Engineer: How does a binder grip a surface where greasy side chains lie among charged ones that prefer to stay in water? That is the problem at this site on the histone acetyltransferase Rv0428c-like SH3 domain-containing protein from Cellulomonas.

The target sequence is: MTSPTAPAWRSMPPGERVVVRRRLPDPEPGGPRLTDVLGVVLRVEPVDVVLETTRGHVRVPGEDVVLWKVIPPRSPDRRLHRR

The starting minibinder, 94 residues long, is: SSEEEIARRFEELFDLAERKASKDEIRAKLREIARISSGETRDHVELMIQAMENMPDEDLADYREVSVDFTDSPLVKRFEKRIGDVFDHLIDLQ

Modelled complex:
């Protein structure tokens, strides 16, 4: 079943790992306006999405989501693999 | 051409990473590249700056694997491997 009117960000799949490109809330003049956040989708709420990141929960207003994509699960400890 | 100049500045960035330059030196070079770039190239460079400032090194490693896939900049795609080396250096600095 499709939901032709739902915003694309509402389709983020809970439990999956994503990268989210989001607008910053109060960008400085001439400064960066975007950032990328990696995390697992905890839940999709009516007006925002909540991600679990390595630094805790990050709440992103849906209107600030520029793009998102499912990415591979977290790699094993890279320090052990890079040797 | 402006693409040629931008490419030259990326080469300087790669040389800095190879010489194990400090995080501050890498940031300064990235800002220099951003100032002379436009469009998707500038966006990507600014996102690299944001990532190095705010992203944990565990996420930075995964980000280096996927970030180039989210850009339409041919110059960024051309340097994909070497940009990854810059991320590896930044991760080692943390």
């Amino acid at each position: 079943m499709t939901s032709p009117t739902a915003p694309a960000w509402r389709s983020m799949p809970p439990g999956e790992r994503v990268v989210v490109r989001r607008r910053l809330p109060d960008p400085e003049p001439g400064g960066p306006r975007l950032t990328d956040v990696l995390g697992v989708v905890l839940r999709v709420e009516p007006v925002d999405v909540v991600l679990e990141t390595t630094r805790g929960h990050v709440r992103v207003p849906g209107e600030d989501v520029v793009l998102w994509k499912v990415i591979p699960p977290r790699s094993p400890d890279r320090r052990l693999h890079r040797r | 051409s402006s693409e040629e100049e931008i490419a030259r500045r990326f080469e300087e960035l790669f040389d800095l990473a190879e010489r194990k330059a400090s995080k501050d030196e890498i940031r300064a070079k990235l800002r220099e590249i951003a100032r002379i770039s436009s469009g998707e190239t500038r966006d990507h460079v600014e996102l690299m700056i944001q990532a190095m400032e705010n992203m944990p090194d565990e996420d930075l490693a995964d980000y280096r694997e996927v970030s180039v896939d989210f850009t339409d900049s041919p110059l960024v795609k051309r340097f994909e491997k070497r940009i990854g080396d810059v991320f590896d250096h930044l991760i080692d600095l943390q």

Analyst: The target's strands set V19, L34, L38 and L67 among R17, R21, D36 and K69. All structures here are computed, and every verdict on binding is a prediction from the modelled interface, not a measurement. Each mutant is built on the best design so far, the incumbent, and compared with it.

Engineer: In the binder's third helix, L47 rests against target R21, L34, T35 and D36. What does L47N do?

Analyst: The mutant is expected to be a weaker binder, so leucine stays. Asparagine touches only target D36, which suggests that its polar amide covers this patch poorly.

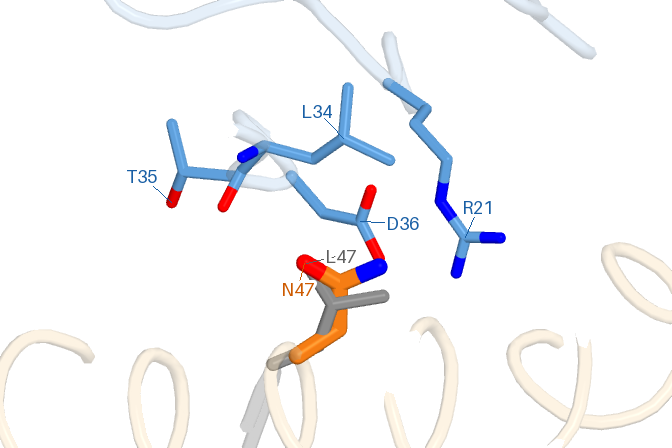
Binder L47N beside target R21, L34, T35 and D36, with the old side chain gray, the new one orange and target residues blue. In every panel, a dashed line is a polar contact in that particular model; the text goes by what most predictions agree on, which may be fewer bonds.

Engineer: What about D57R, in the fourth helix? The aspartate has no lasting contact with the target.

Analyst: It is predicted to be beneficial, and this mutant becomes the incumbent. The arginine finds no steady partner either, and binder Q50 loses touch with target P32, so the contacts do not explain the gain.

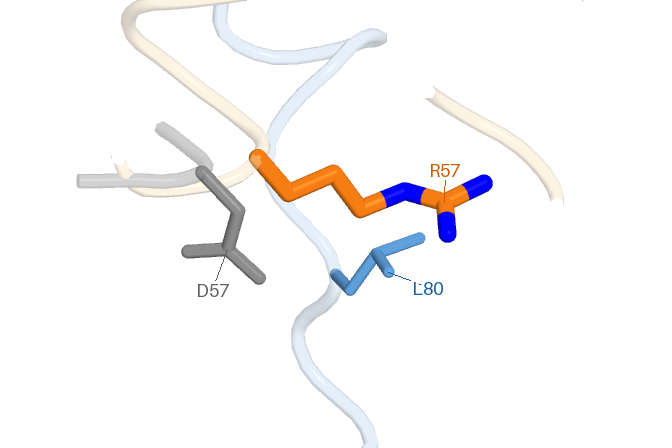
Binder D57R, shown with target L80.

Engineer: Binder E53, in the third helix, also lacks a regular partner. How does E53D fare?

Analyst: It is predicted to be neutral and is not kept. The shorter acid makes no stable contact, and binder E46 parts from target P32 at no evident cost.

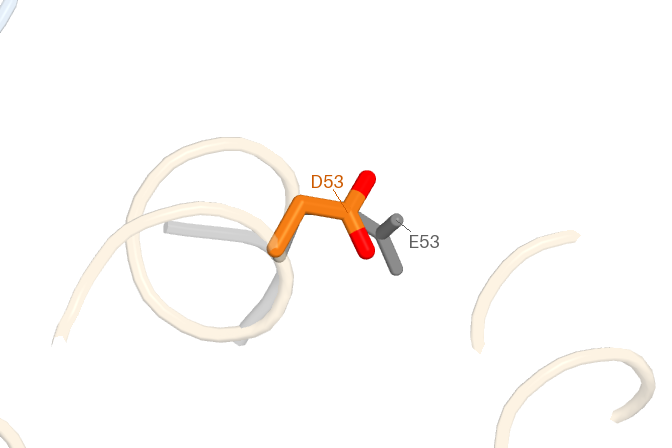
Binder E53D, with no target residue near enough to draw.

Engineer: Suppose L47K replaces the leucine lying against target R21, L34, T35 and D36.

Analyst: By the model, that mutant is far less likely to bind, and it is dropped. Lysine touches only target R21. Binder D43 also loses target R33 and L34, and binder E46 loses target P32. A positive charge beside an arginine, along with the lost packing, probably unsettles this stretch of helix.

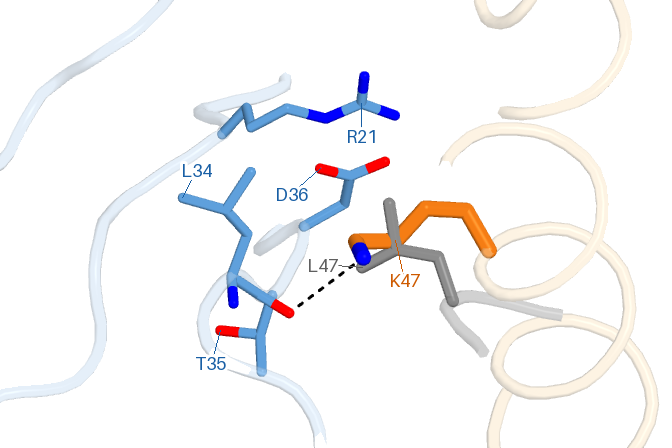
Binder L47K with target R21, L34, T35 and D36.

Engineer: In the fourth helix, binder Y63 hydrogen-bonds to target D36 and leans on both it and L38. What happens with Y63R?

Analyst: A much weaker binder is expected, so tyrosine remains. Arginine forms a salt bridge with target D36, but leaves L38 and sits near the positive R21. Binder V66 gains target V19, while binder L47 and D62 lose target D36 and R78, respectively. The new ion pair apparently cannot repay the repulsion and the loss of the ring's packing.

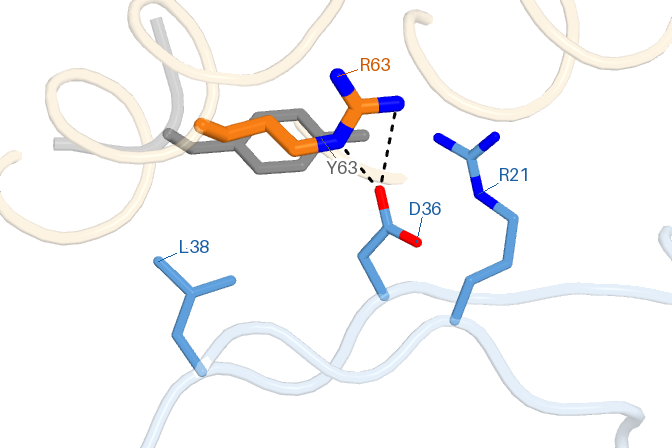
Binder Y63R among target R21, D36 and L38.

Engineer: Binder N54 ends the third helix and has a backbone hydrogen bond with target R55. And N54W?

Analyst: The prediction is neutral, and the incumbent stands. Tryptophan keeps that bond, though binder D43 loses its salt bridge to target R33. A contact through the backbone plausibly cares little which side chain is attached.

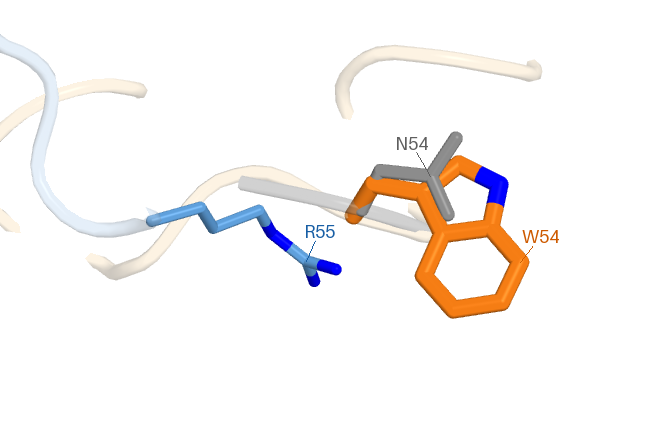
Binder N54W next to target R55.

Engineer: E65I changes a fourth-helix glutamate that pairs with target R78. What follows?

Analyst: The model finds it about as likely to bind, so it is set aside. Isoleucine only grazes target R83, and binder D62 also loses target R78. Meanwhile binder A61 meets target L80 and binder V66 meets target V19, so added packing may offset the lost ion pairs.

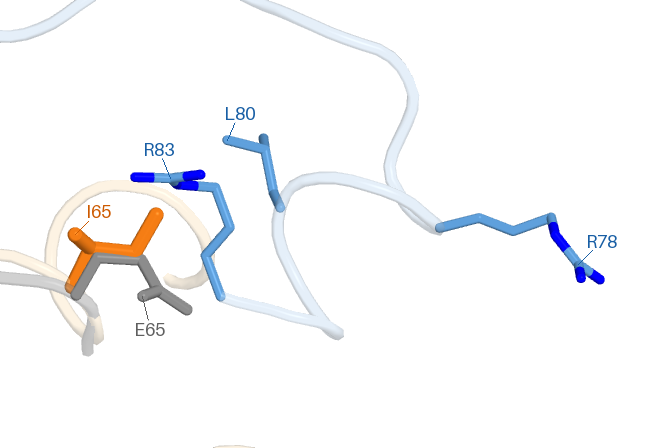
Binder E65I with target R78, L80 and R83.

Engineer: Further along that helix, D69 forms a salt bridge with target K69. How does D69W compare?

Analyst: Expected binding hardly changes, and aspartate is retained. Tryptophan lies against the same lysine. Since lysine has a hydrocarbon stem as well as a charged tip, one kind of contact may substitute for the other.

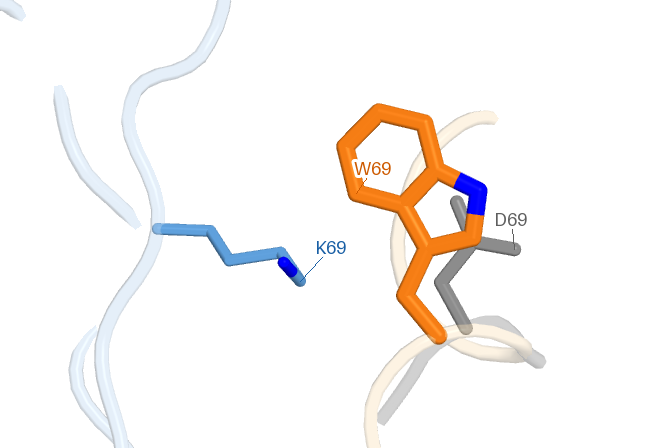
Binder D69W beside target K69.

Engineer: And D92E, in the fifth helix, where the aspartate holds nothing on the target?

Analyst: That mutation is predicted to be neutral and goes no further. Glutamate is likewise unengaged. Binder E46 loses target P32 and binder D62 loses target R78, hinting that neither contact is decisive.

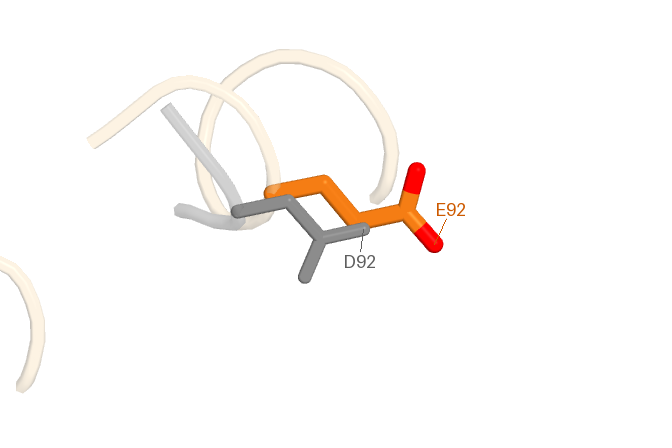
Binder D92E, with no target residue within drawing range.

Engineer: In the third helix, binder D43 pairs with target R33 and touches target L34. What comes of D43L?

Analyst: It is expected to bind about as well, leaving the incumbent in place. Leucine keeps target L34 but gives up the salt bridge. Binder E46, L47 and D59 lose target P32, L34 and L38, respectively. The bridge may be worth little, as is common where water competes for the charges.

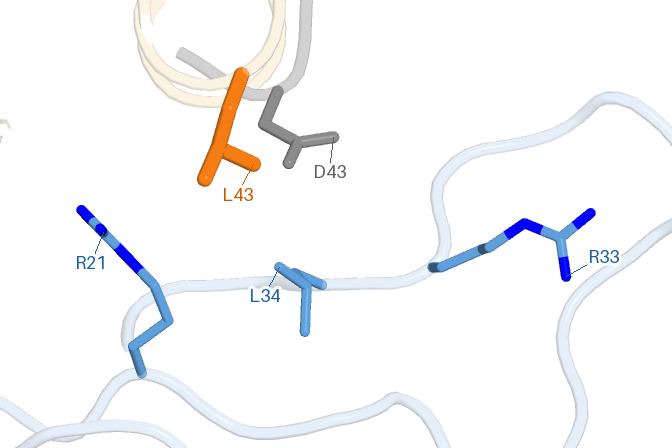
Binder D43L with target R21, R33 and L34.

Engineer: Binder F70, in the fourth helix, nestles against target V19, R21, L67, W68 and K69, with a backbone hydrogen bond to R21. What about F70M?

Analyst: This mutant is expected to be a stronger binder, making D57R/F70M the incumbent. Methionine keeps those contacts except target W68, while binder E46 loses target P32. With no new partner to credit, a possible explanation is that a flexible nonpolar chain fits here more comfortably than a rigid ring.

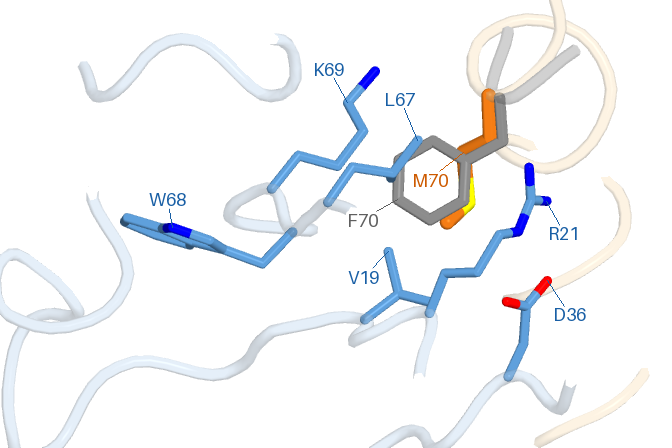
Binder F70M among target V19, R21, D36, L67, W68 and K69.

Engineer: Binder D85 sits in the fifth helix without a persistent target contact. Does D85T matter?

Analyst: By the model it is no more or less likely to bind, and it is not adopted. Threonine finds no partner, and binder E46 regains target P32 without apparent benefit.

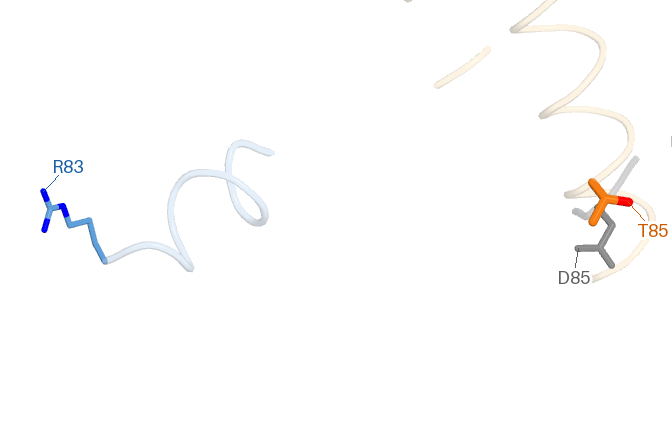
Binder D85T, shown with target R83.

Engineer: L47D puts an acid where leucine meets target R21, L34, T35 and D36. What is the prediction?

Analyst: It is predicted to be strongly deleterious, so leucine stays. Aspartate forms a salt bridge with target R21 but presses against the negative D36. Binder H44 gains a hydrogen bond to target R21 and binder E46 touches target P32, yet binder Q50 loses its hydrogen bonds to target L34 and T35, and binder D59 leaves target L38. With opposite charges side by side on the target, either charge at this position probably meets a repelling neighbour while sacrificing leucine's packing.

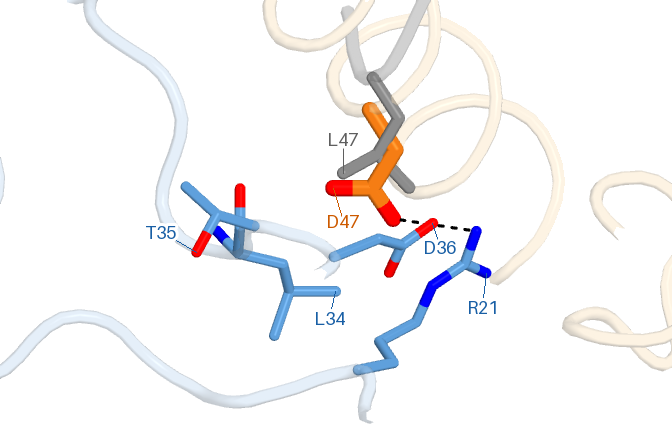
Binder L47D beside target R21, L34, T35 and D36.

Engineer: And L47T, starting from those same leucine contacts?

Analyst: This one is predicted to be neutral, so the incumbent holds. Threonine still reaches target R21, L34, T35 and D36, and adds a hydrogen bond to R21. Binder E46 and I49 meet target P32, and E46 bonds to the backbone of target R33. In exchange, binder Q50 loses its hydrogen bonds and binder P56 leaves target T54. Some polarity seems acceptable if the side chain is uncharged and spans the patch, which asparagine does not.

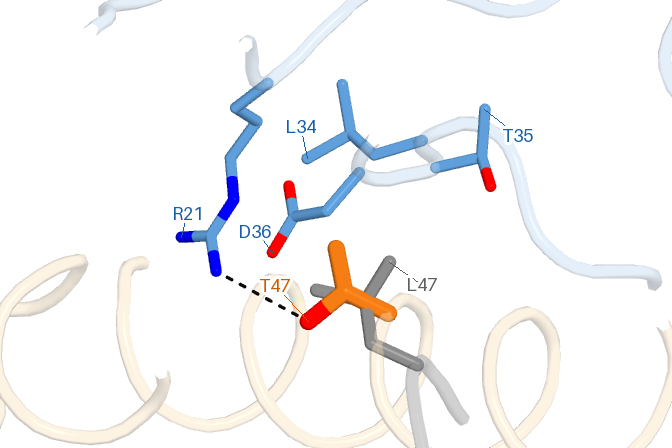
Binder L47T with target R21, L34, T35 and D36.

Engineer: What if D85G removes the side chain of that unpartnered fifth-helix aspartate?

Analyst: Binding is expected to stay much the same, and the mutation is left out. Glycine makes no steady target contact. It often destabilizes helices, but no penalty is evident here.

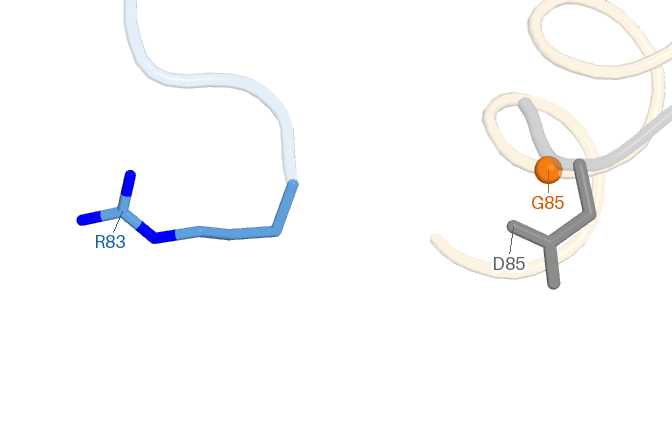
Binder D85G, drawn with target R83.

Engineer: How about D85A, at the same contact-free aspartate?

Analyst: Alanine is also predicted to be neutral and is not carried forward. Like threonine and glycine, it does not engage the target, so this position probably lies outside the working interface.

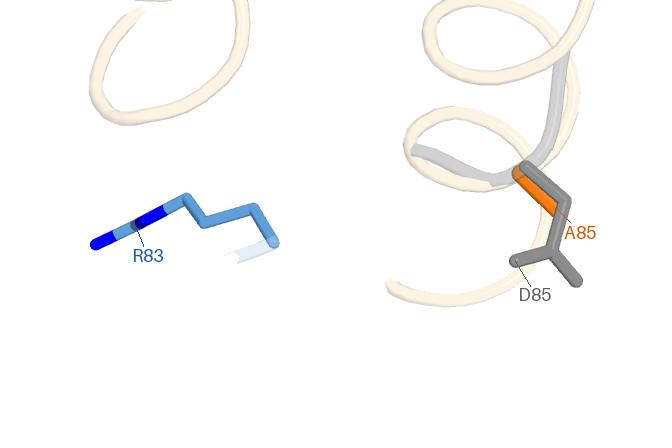
Binder D85A alongside target R83.

Engineer: In the fourth helix, binder D59 forms salt bridges with target R17 and R74, hydrogen-bonds to T54 and touches L38. What does D59Y do?

Analyst: The mutant is about as likely to bind, by the model, and aspartate stays. Tyrosine gives up those polar links and rests on target L38 and T54, while binder E46 picks up target P32. The ring's packing may compensate, so even a well-connected residue can be replaceable.

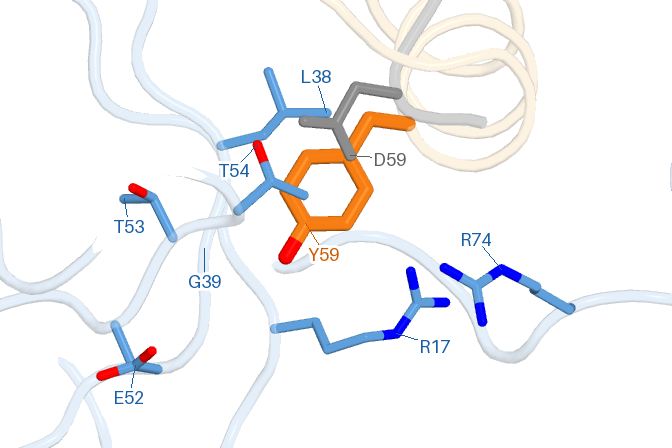
Binder D59Y amid target residues including R17, L38, T54 and R74.

Engineer: Binder M70 contacts target V19, R21, L67 and K69, and has the backbone bond to R21. How does M70E fare?

Analyst: The model makes it less likely to bind, so methionine remains. Glutamate keeps the backbone bond but packs against target L67 alone, and binder E58 loses target R74. Despite the positive residues nearby, this spot seems to suit a nonpolar chain better than a carboxylate that must shed water.

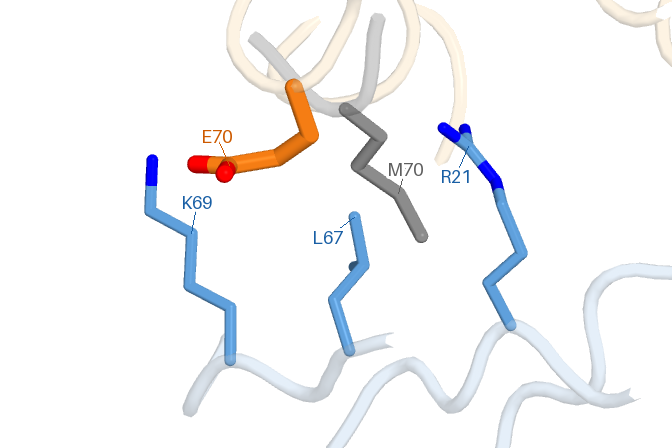
Binder M70E with target R21, L67 and K69, the old binder overlaid on the new pose.

Engineer: Which design comes out best overall?

Analyst: D57R/F70M, which is expected to be a much stronger binder than the start and has a confidently predicted interface.

Its sequence is: SSEEEIARRFEELFDLAERKASKDEIRAKLREIARISSGETRDHVELMIQAMENMPREDLADYREVSVDMTDSPLVKRFEKRIGDVFDHLIDLQ

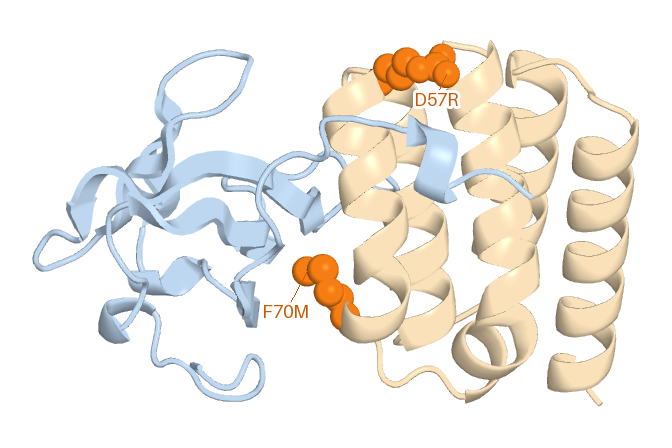
The whole final complex, with the target pale blue, the binder pale orange and the side chains changed by D57R/F70M as orange spheres.

Engineer: So what does this target want from a binder?

Analyst: The predictions favor close packing from binder positions 47, 63 and 70. At 47 they prefer an uncharged side chain that spans target R21, L34, T35 and D36, either leucine or threonine. At 63 they favor tyrosine, which bonds to target D36 while covering L38, over arginine. At 70 they favor a nonpolar side chain against target V19 and L67, with methionine ahead of phenylalanine. Arginine at binder 57 is also favored, for no reason the contacts reveal.

The salt bridges from binder positions 43, 59, 65 and 69 each appear individually replaceable, and the fifth-helix mutations make little predicted difference. What the predictions warn against is giving up packing at 47, 63 or 70, especially for a charge near target R21 and D36, even when that charge makes a salt bridge.